# Matching Side Chains to a Mixed Surface on a Serine/Threonine Protein Kinase

The chemical problem here is a surface that asks for several things at once: greasy patches, acidic and basic side chains close together, and loops whose exposed backbone can form hydrogen bonds. The target is a serine/threonine protein kinase, and the chain used may be only one domain of it.

Target sequence: MTKLTKNISRHEVECKCNGSFGVCHAKGIDIEAALIVQDACDHFAEKRGLERSIVLINSASRCAGYNDAPVSEGGAGGSKNSYHKTAMAIDHRIQGVSIKDLYDYYNKKYPNRLGLGYYPPNEEKGTRGFVHLDSRSRRARW

The binder is a small helical protein of 69 residues.

Starting binder: QGFLARMSRRAKRYFLSRIPRERRLYRRAREQFGGDEARTAEAFDASNAAFLERNGITARDFRRALARA

Structure prediction before any mutation:
């Protein structure tokens, strides 16, 4: 199993299409995005007195077919201009760290760049939430 | 060198724009693995696999071009 960083393996960032949209080349992730997430893992492990964090990745690299297809057709229902399509985005959470704390960490550390999206837990749907992080050079927040 | 001439215009522009950033990222990845060059190269290549395959570039040539730029 190929590790991209101490806490992130290649299979965790691969497209989830399973070939449903043809041959998929979305098998890797921008190493800067991976290293930024790894830095967060190290930060919160140290802060919480743990040997290591557990990062949970919802979605990362996406082929165009998977990204653009609606959820009803087994796709991601993503934006046509999504940074997931350029393998630069990682939707994730860190076990034991609130989505707000994770978002605030990135927002404070990188005030002038990255795309960061805040997706809090939804009790009604039973979802745990996540942060969208992409390694763009300009700042974007939502 | 020769592989740059064989690249499409789009791939060449992408590659050239990434050189300084990719050199920094390689150094950071090496630190992540305690200086283990084989592990670092494996991780770096896995991150770029789709780009390299699409453009007919070997991982070895890509790393060599980054080292020289």
């Amino acid at each position: 199993m190929t590790k991209l960083t101490k806490n992130i393996s290649r299979h965790e960032v691969e497209c989830k299409c399973n070939g449903s949209f043809g041959v998929c080349h979305a098998k890797g992730i921008d190493i800067e995005a991976a290293l930024i997430v790894q830095d967060a893992c190290d930060h919160f492990a140290e802060k919480r007195g743990l040997e290591r964090s557990i990062v949970l990745i919802n979605s990362a690299s996406r082929c165009a077919g998977y990204n653009d297809a609606p959820v009803s057709e087994g796709g991601a229902g993503g934006s046509k201009n999504s940074y997931h399509k350029t393998a630069m985005a990682i939707d994730h959470r860190i076990q034991g760290v609130s989505i707000k704390d994770l978002y605030d960490y990135y927002n404070k550390k990188y005030p002038n760049r990255l795309g960061l999206g805040y997706y809090p837990p939804n009790e009604e749907k039973g979802t745990r939430g996540f942060v969208h992080l992409d390694s763009r050079s300009r700042r974007a927040r939502w | 060198q020769g592989f740059l001439a064989r690249m499409s215009r789009r791939a060449k522009r992408y590659f050239l724009s990434r050189i300084p950033r990719e050199r920094r990222l390689y150094r950071r990845a090496r630190e992540q693995f305690g200086g283990d060059e084989a592990r670092t190269a494996e991780a770096f290549d896995a991150s770029n696999a789709a780009f390299l395959e699409r453009n007919g570039i070997t991982a070895r040539d890509f790393r060599r071009a980054l080292a020289r730029a």

On the target, the site combines a loop from T2 to K6, a second loop from H25 to D30, and helical residues R10, I31, E32, L35, Q38 and D39. I31, L35 and L4 offer nonpolar surface; D30, E32 and D39 are negative; K3, K6, R10 and K27 are positive. A good binder has to answer each with a suitable side chain.

Every structure and every change in binding described here is computed, not measured. Each mutant carries one or more mutations and is compared with the incumbent, the best design so far. A mutant that comes out ahead becomes the new incumbent; otherwise the incumbent stays. At the outset, the model offers no trustworthy pose for the starting binder.

## A67R

What happens when the binder's A67, near the end of helix 4, changes from a small nonpolar residue to a long, positive arginine?

Result: The mutant is expected to bind about as well as the incumbent, which stays. Neither version has a pose reliable enough to show what residue 67 touches, so the contacts cannot say whether the added charge meets anything on the target.

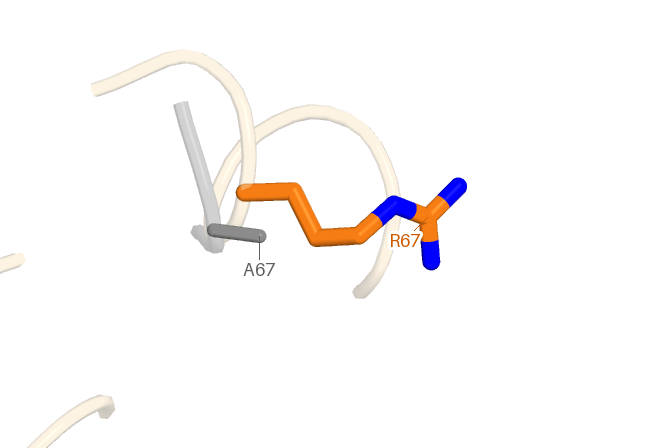
A67R in close-up, with the old side chain gray and the new one orange; no target residue (these would be blue) is close enough to be drawn. Here and below, any dashes link polar atoms that lie close in one sampled model; the text goes by what most predictions agree on, which may be fewer bonds.

## E22D and A50I

Can two mutations made together, E22D on the binder's helix 2 and A50I on its helix 3, shift the prediction? The first shortens an acidic side chain; the second swaps a small nonpolar one for a bulky one.

Result: No real change is predicted, and the incumbent stays. There is again no dependable pose before or after, so neither mutation can be tied to a contact. A null result for a pair also leaves open whether one mutation offsets the other.

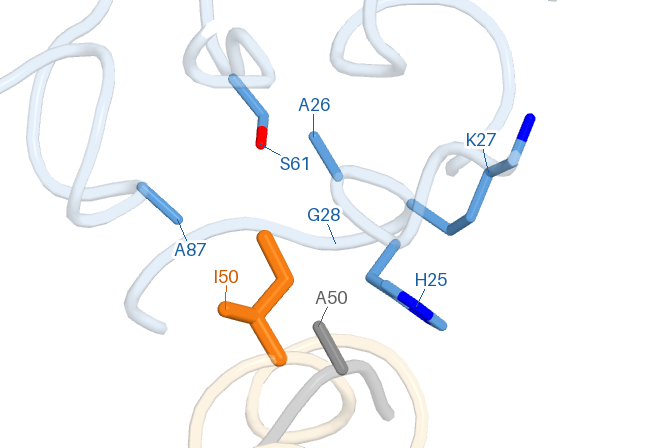
A50I in close-up, with target residues H25, A26, K27, G28, S61 and A87.

## A43H

How does the binder's helix 3 respond when A43 becomes histidine, which is larger, polar and aromatic?

Result: This mutant comes out behind in the prediction, and the incumbent is kept. With no reliable pose for either design, the contacts do not explain the drop. Position 43 is worth watching once a pose appears.

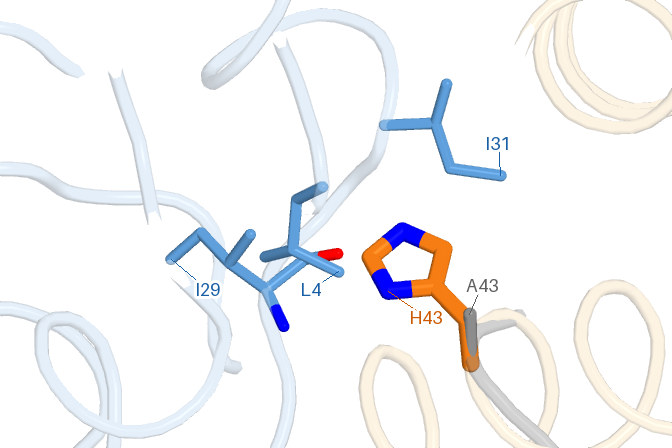
A43H in close-up, the old binder laid onto the new pose, with target residues L4, I29 and I31.

## N55Y and F62Y

What do two new tyrosines do, N55Y on the binder's helix 3 and F62Y on its helix 4? One replaces a polar amide; the other adds a hydroxyl to an existing aromatic ring.

Result: The modelled interface improves, and the double mutant becomes the incumbent. The model now settles on a pose, yet neither Y55 nor Y62 holds a steady contact with the target. The gain therefore has no direct explanation at the interface, and the two mutations cannot be separated.

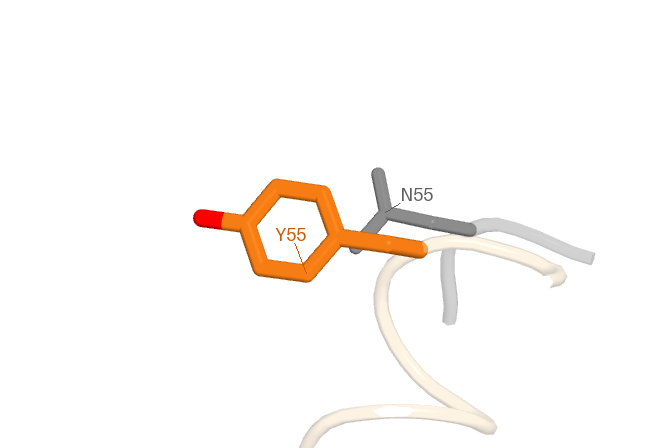
N55Y in close-up, the old binder laid onto the new pose; no target residue is close enough to be drawn.

## A43Y

With a pose in hand, what does the large aromatic side chain of tyrosine do at the binder's position 43?

Result: Affinity is expected to fall sharply, so the incumbent stays. In the incumbent, the binder's A43 sits snugly against the target's L4; in the mutant, the confident pose is gone. A likely reason is size: tyrosine probably needs more room than this spot offers.

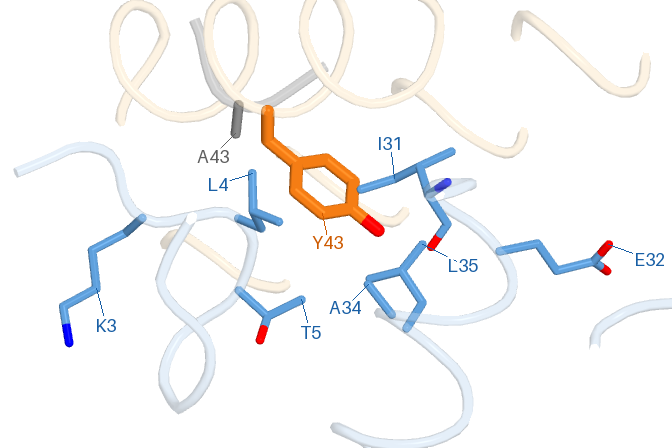
A43Y in close-up, the variant laid onto the earlier design's pose, with target residues K3, L4, T5, I31, E32, A34 and L35.

## A43I

Is a purely nonpolar side chain a better choice there? A43I keeps the binder's residue 43 greasy but makes it bulkier.

Result: The mutant falls behind the incumbent, though less steeply than A43Y did. A43's packing against the target's L4 is again replaced by a model without a reliable pose. Isoleucine suits a leucine neighbor in polarity, so bulk seems the likelier problem, which also fits the histidine and tyrosine results.

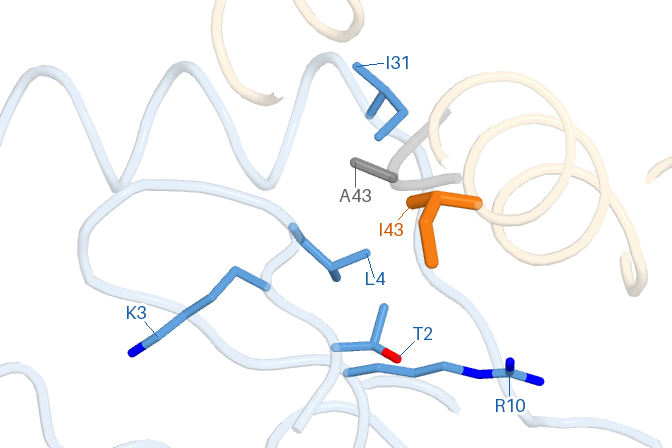
A43I in close-up, with target residues T2, K3, L4, R10 and I31.

## F33M

Does the binder's F33, on helix 2, need its aromatic ring, or will methionine's flexible nonpolar chain serve?

Result: The mutation is expected to reduce affinity, and the incumbent remains. F33 lies against the target's K3, L4 and T5, whereas the methionine mutant has no confident pose. Both residues are nonpolar, so the loss plausibly reflects the missing flat, rigid ring.

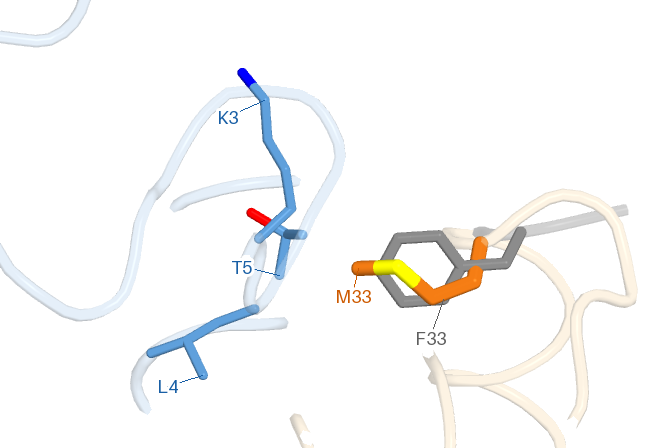
F33M in close-up, with target residues K3, L4 and T5.

## A29L

What follows when the binder's A29, on helix 2, grows into the larger nonpolar leucine?

Result: The mutant comes out ahead in the prediction and becomes the incumbent. A29 only grazes the target's L35; L29 reaches L4 and T5 as well, though still lightly. The model pays for this elsewhere, as the binder's L25 no longer packs on I31 and its R28 loses a salt bridge with D39. The extra nonpolar surface may outweigh those losses.

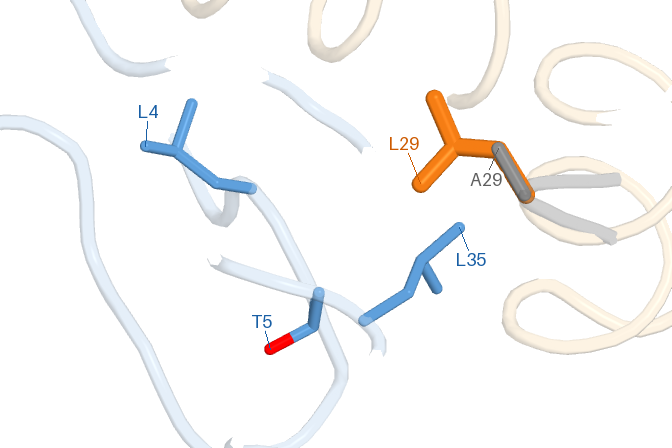
A29L in close-up, with target residues L4, T5 and L35.

## A50S

What can a small hydroxyl do at position 50 of the binder's helix 3, where A50S adds polarity but little bulk?

Result: The modelled interface improves, and A50S joins the incumbent. The binder's A50 makes only light contact with the target's H25, G28 and A87. S50's side chain instead hydrogen-bonds to the backbone of H25, K27 and G28. The binder's R28 also regains its salt bridge with D39, and L29 now packs on I31 and L35. The new hydrogen bonds probably help, since a small polar group suits exposed loop backbone.

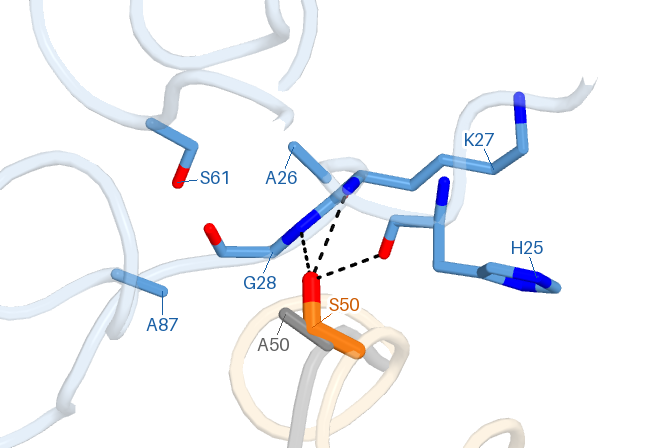
A50S in close-up, with target residues H25, A26, K27, G28, S61 and A87.

## E22M, S47A and A59G

How do three mutations fare together on the binder: E22M on helix 2, which removes a negative charge, S47A on helix 3, which removes a hydroxyl, and A59G on helix 4, which removes a methyl group?

Result: The triple mutant is predicted to bind better and is carried forward. The contacts do not show why. Residues 22 and 59 have no steady target contact before or after. Residue 47 keeps its backbone-to-backbone hydrogen bond with the target's I29 and its packing on I31. Meanwhile the binder's L29 loses its packing on I31 and L35, and Q32 loses a hydrogen bond to the backbone of K6. No single mutation can claim the gain.

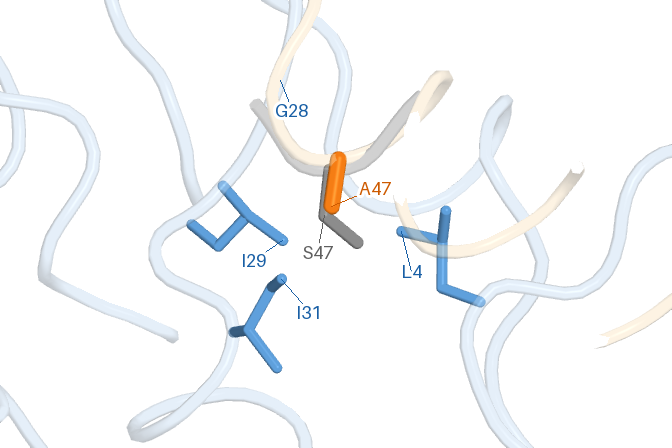
S47A in close-up, with target residues L4, G28, I29 and I31.

## K12R

Does it matter which positive residue sits at position 12 of the binder's helix 2, lysine or arginine?

Result: The two are predicted to be about equal, and the incumbent stays. Neither side chain has a steady contact with the target. Exchanging one positive charge for another, away from the interface, gives the prediction little reason to move.

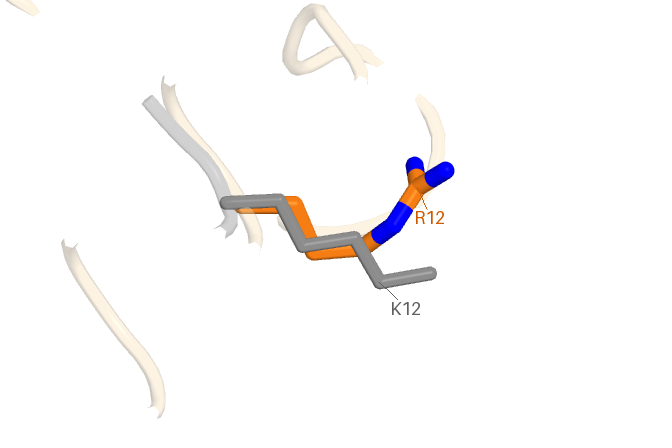
K12R in close-up; no target residue is close enough to be drawn.

## L25N, E42D and A46L

What becomes of the interface when the binder takes L25N on helix 2 together with E42D and A46L on helix 3? These mutations respectively replace a nonpolar side chain with a polar one, shorten an acid and add bulk.

Result: The triple mutant lands far behind in the prediction, so the incumbent stays. There, the binder's L25 packs on the target's E32, E42 on T2 and A46 on R10. The mutant has no confident pose. All the mutated residues had touched the target, so any of them could contribute, and this mutant alone cannot apportion the damage.

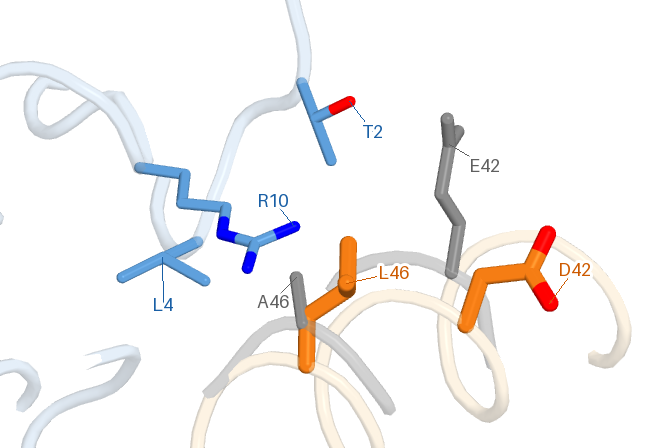
A46L and E42D in close-up, with target residues T2, L4 and R10.

## L25R

What does position 25 of the binder do on its own, when leucine becomes a long, positive arginine?

Result: A large loss of affinity is expected, and the incumbent is retained. L25 packs on the target's E32, and the arginine mutant again lacks a dependable pose. Opposite charges might suggest that arginine would suit E32, but the prediction says otherwise. Probably the nonpolar character of leucine matters more here than a possible charge pairing.

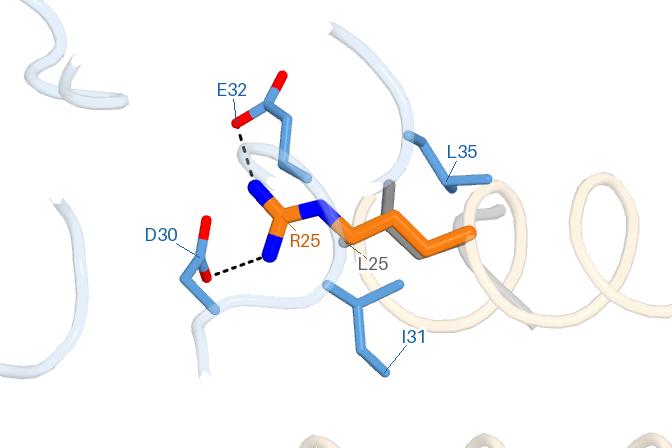
L25R in close-up, with target residues D30, I31, E32 and L35.

## Y14E and R39Q

What do two changes of charge achieve, Y14E on the binder's helix 2, which adds a negative charge, and R39Q on its helix 3, which removes a positive one?

Result: The pair comes out ahead in the prediction and becomes part of the incumbent. None of the old or new side chains has a steady target contact, so the interface does not account for the improvement. Nor can it be assigned to one mutation or the other.

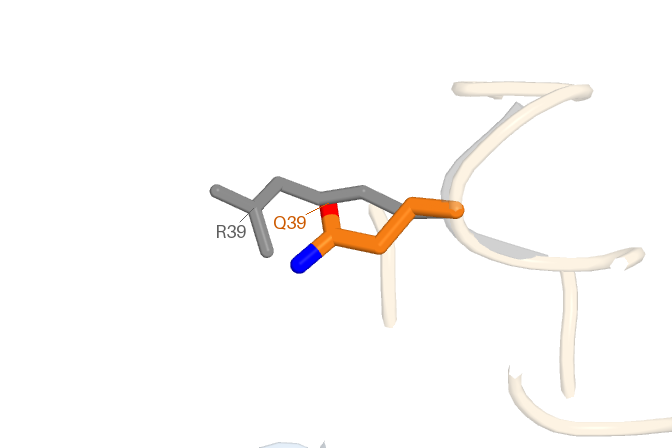
R39Q in close-up; no target residue is close enough to be drawn.

## L29V, A43S and A47L

How does the binder respond to three changes of size and polarity at once: L29V on helix 2, with A43S and A47L on helix 3?

Result: The modelled interface deteriorates badly, and the incumbent stays. Several local contacts look respectable. V29 packs on the target's I31 and L35, where L29 lightly touched L4, T5 and L35. S43 keeps A43's packing on L4 and adds a hydrogen bond to the backbone of K3. L47 packs on L4 and I31, but A47's backbone hydrogen bond with I29 is gone. The binder's M22 and L25 also gain packing on I31.

Elsewhere the binder's Q32 loses K6, F33 loses L4, and E42 loses its hydrogen bond to T2. Those losses may outweigh the gains, but which mutation causes them is unresolved.

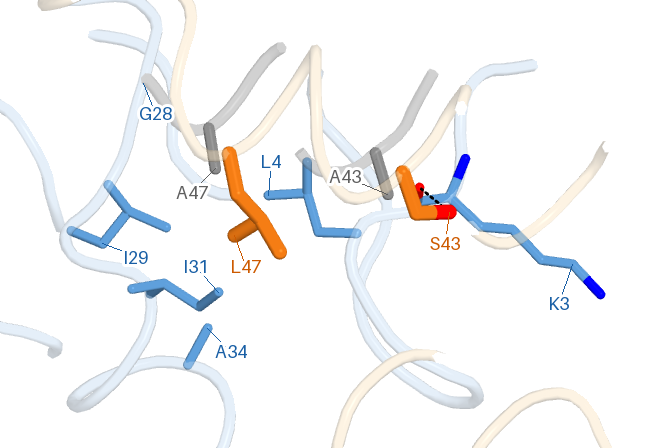
A47L and A43S in close-up, with target residues K3, L4, G28, I29, I31 and A34.

## A67R in the newer background

Does A67R, the same change to arginine on the binder's helix 4, behave differently now that the surrounding design has changed?

Result: Its predicted binding is again about level with the incumbent, which is kept. This time there is a pose to inspect, and neither A67 nor R67 has a steady contact with the target. That fits a position where side-chain changes have little direct effect on the interface.

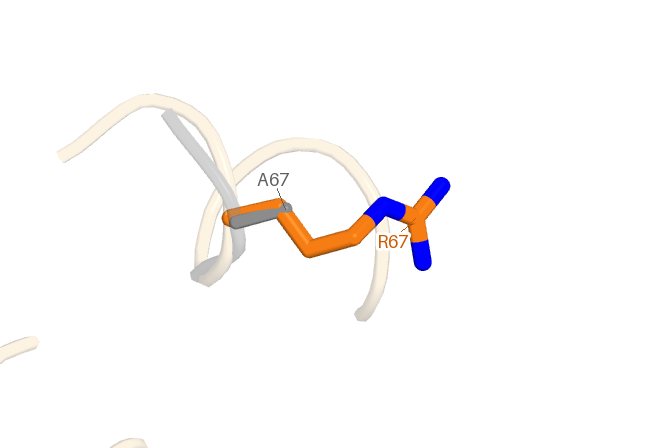
A67R in close-up in the newer background; no target residue is close enough to be drawn.

## Q32V

What if the binder's Q32, on helix 2, gives up its polar amide for the smaller, nonpolar valine?

Result: The mutation is expected to enhance affinity, and the mutant becomes the incumbent. Q32 packs on the target's K6, L35 and Q38; V32 packs on T5 and K6 instead. The binder's R21 also stops packing on E32. Q32 was making contact here without a steady hydrogen bond, so a nonpolar side chain may simply suit the spot better.

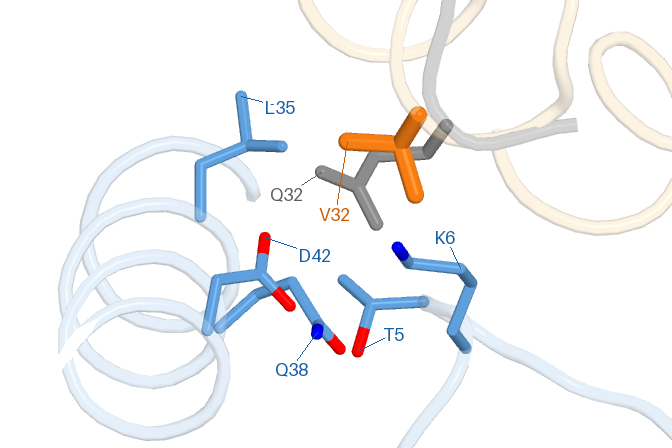
Q32V in close-up, with target residues T5, K6, L35, Q38 and D42.

## F33A

How much depends on the side chain of the binder's F33, if alanine removes nearly all of it?

Result: The mutant falls far behind in the prediction, and the incumbent stays. F33 packs on the target's K3, L4 and T5; A33 has no steady contact with the target. The binder's A49 also loses its packing on K27, while L25 gains packing on I31. The likeliest reason is the lost aromatic surface, in line with the milder drop for F33M.

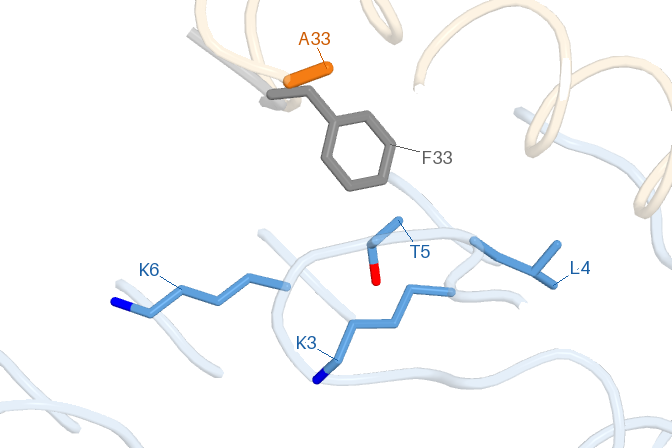
F33A in close-up, with target residues K3, L4, T5 and K6.

## The best design and what this target wants

The best design overall is the Q32V mutant, with all the mutations carried forward before it. It is predicted to bind far better than the starting binder, through an interface the model now places with confidence.

Final binder: QGFLARMSRRAKREFLSRIPRMRRLYRRLREVFGGDEAQTAEAFDAANASFLERYGITGRDYRRALARA

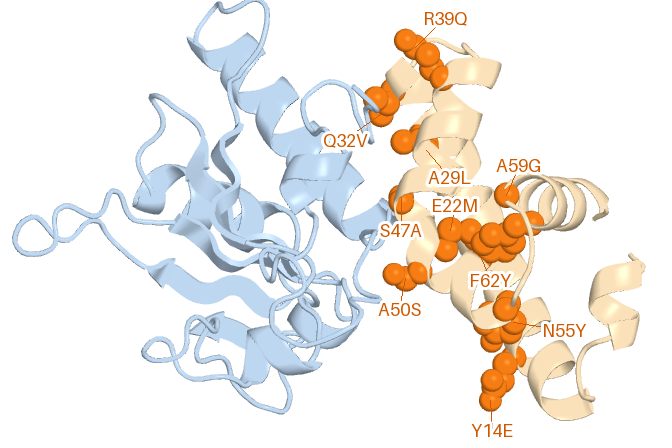
The whole final complex, with the target pale blue, the binder pale orange, and the side chains that differ from the start shown as orange spheres.

For this target, the predictions favor a binder whose helix 2 presents nonpolar side chains to the first loop and the neighboring helix. Position 33 wants a large aromatic: phenylalanine covers K3, L4 and T5, and both methionine and alanine come out behind. Position 25 wants leucine against E32; arginine alone is costly, and asparagine appears only in a losing combination. Valine is favored over glutamine at 32, beside T5 and K6. Leucine improves on alanine at 29, although its contacts are light and shift from one model to the next.

Helix 3 needs smaller residues where it runs close to the target. Alanine at 43 fits against L4, while histidine, tyrosine and isoleucine all fall behind; serine there is untested on its own. Alanine at 47 sits against I31 while the backbone bonds to I29, but its advantage over serine or leucine was never isolated. At 50, serine is favored because it is small and can hydrogen-bond to the backbone of H25 and K27.

Charged residues complete the final model. The binder's R21 pairs with D30 and E32, and R28 with D39, while E42 bonds to T2 and E53 to H25. These partnerships make chemical sense, but no mutation tests any of them alone, so keeping them is a sensible default rather than a demonstrated need.

What to avoid, on these predictions, is bulk at 43, a charge at 25, and any trimming of the ring at 33. Away from the interface, caution is wise: the tyrosines at 55 and 62, and the changes at 14 and 39, accompany predicted gains that the contacts do not explain.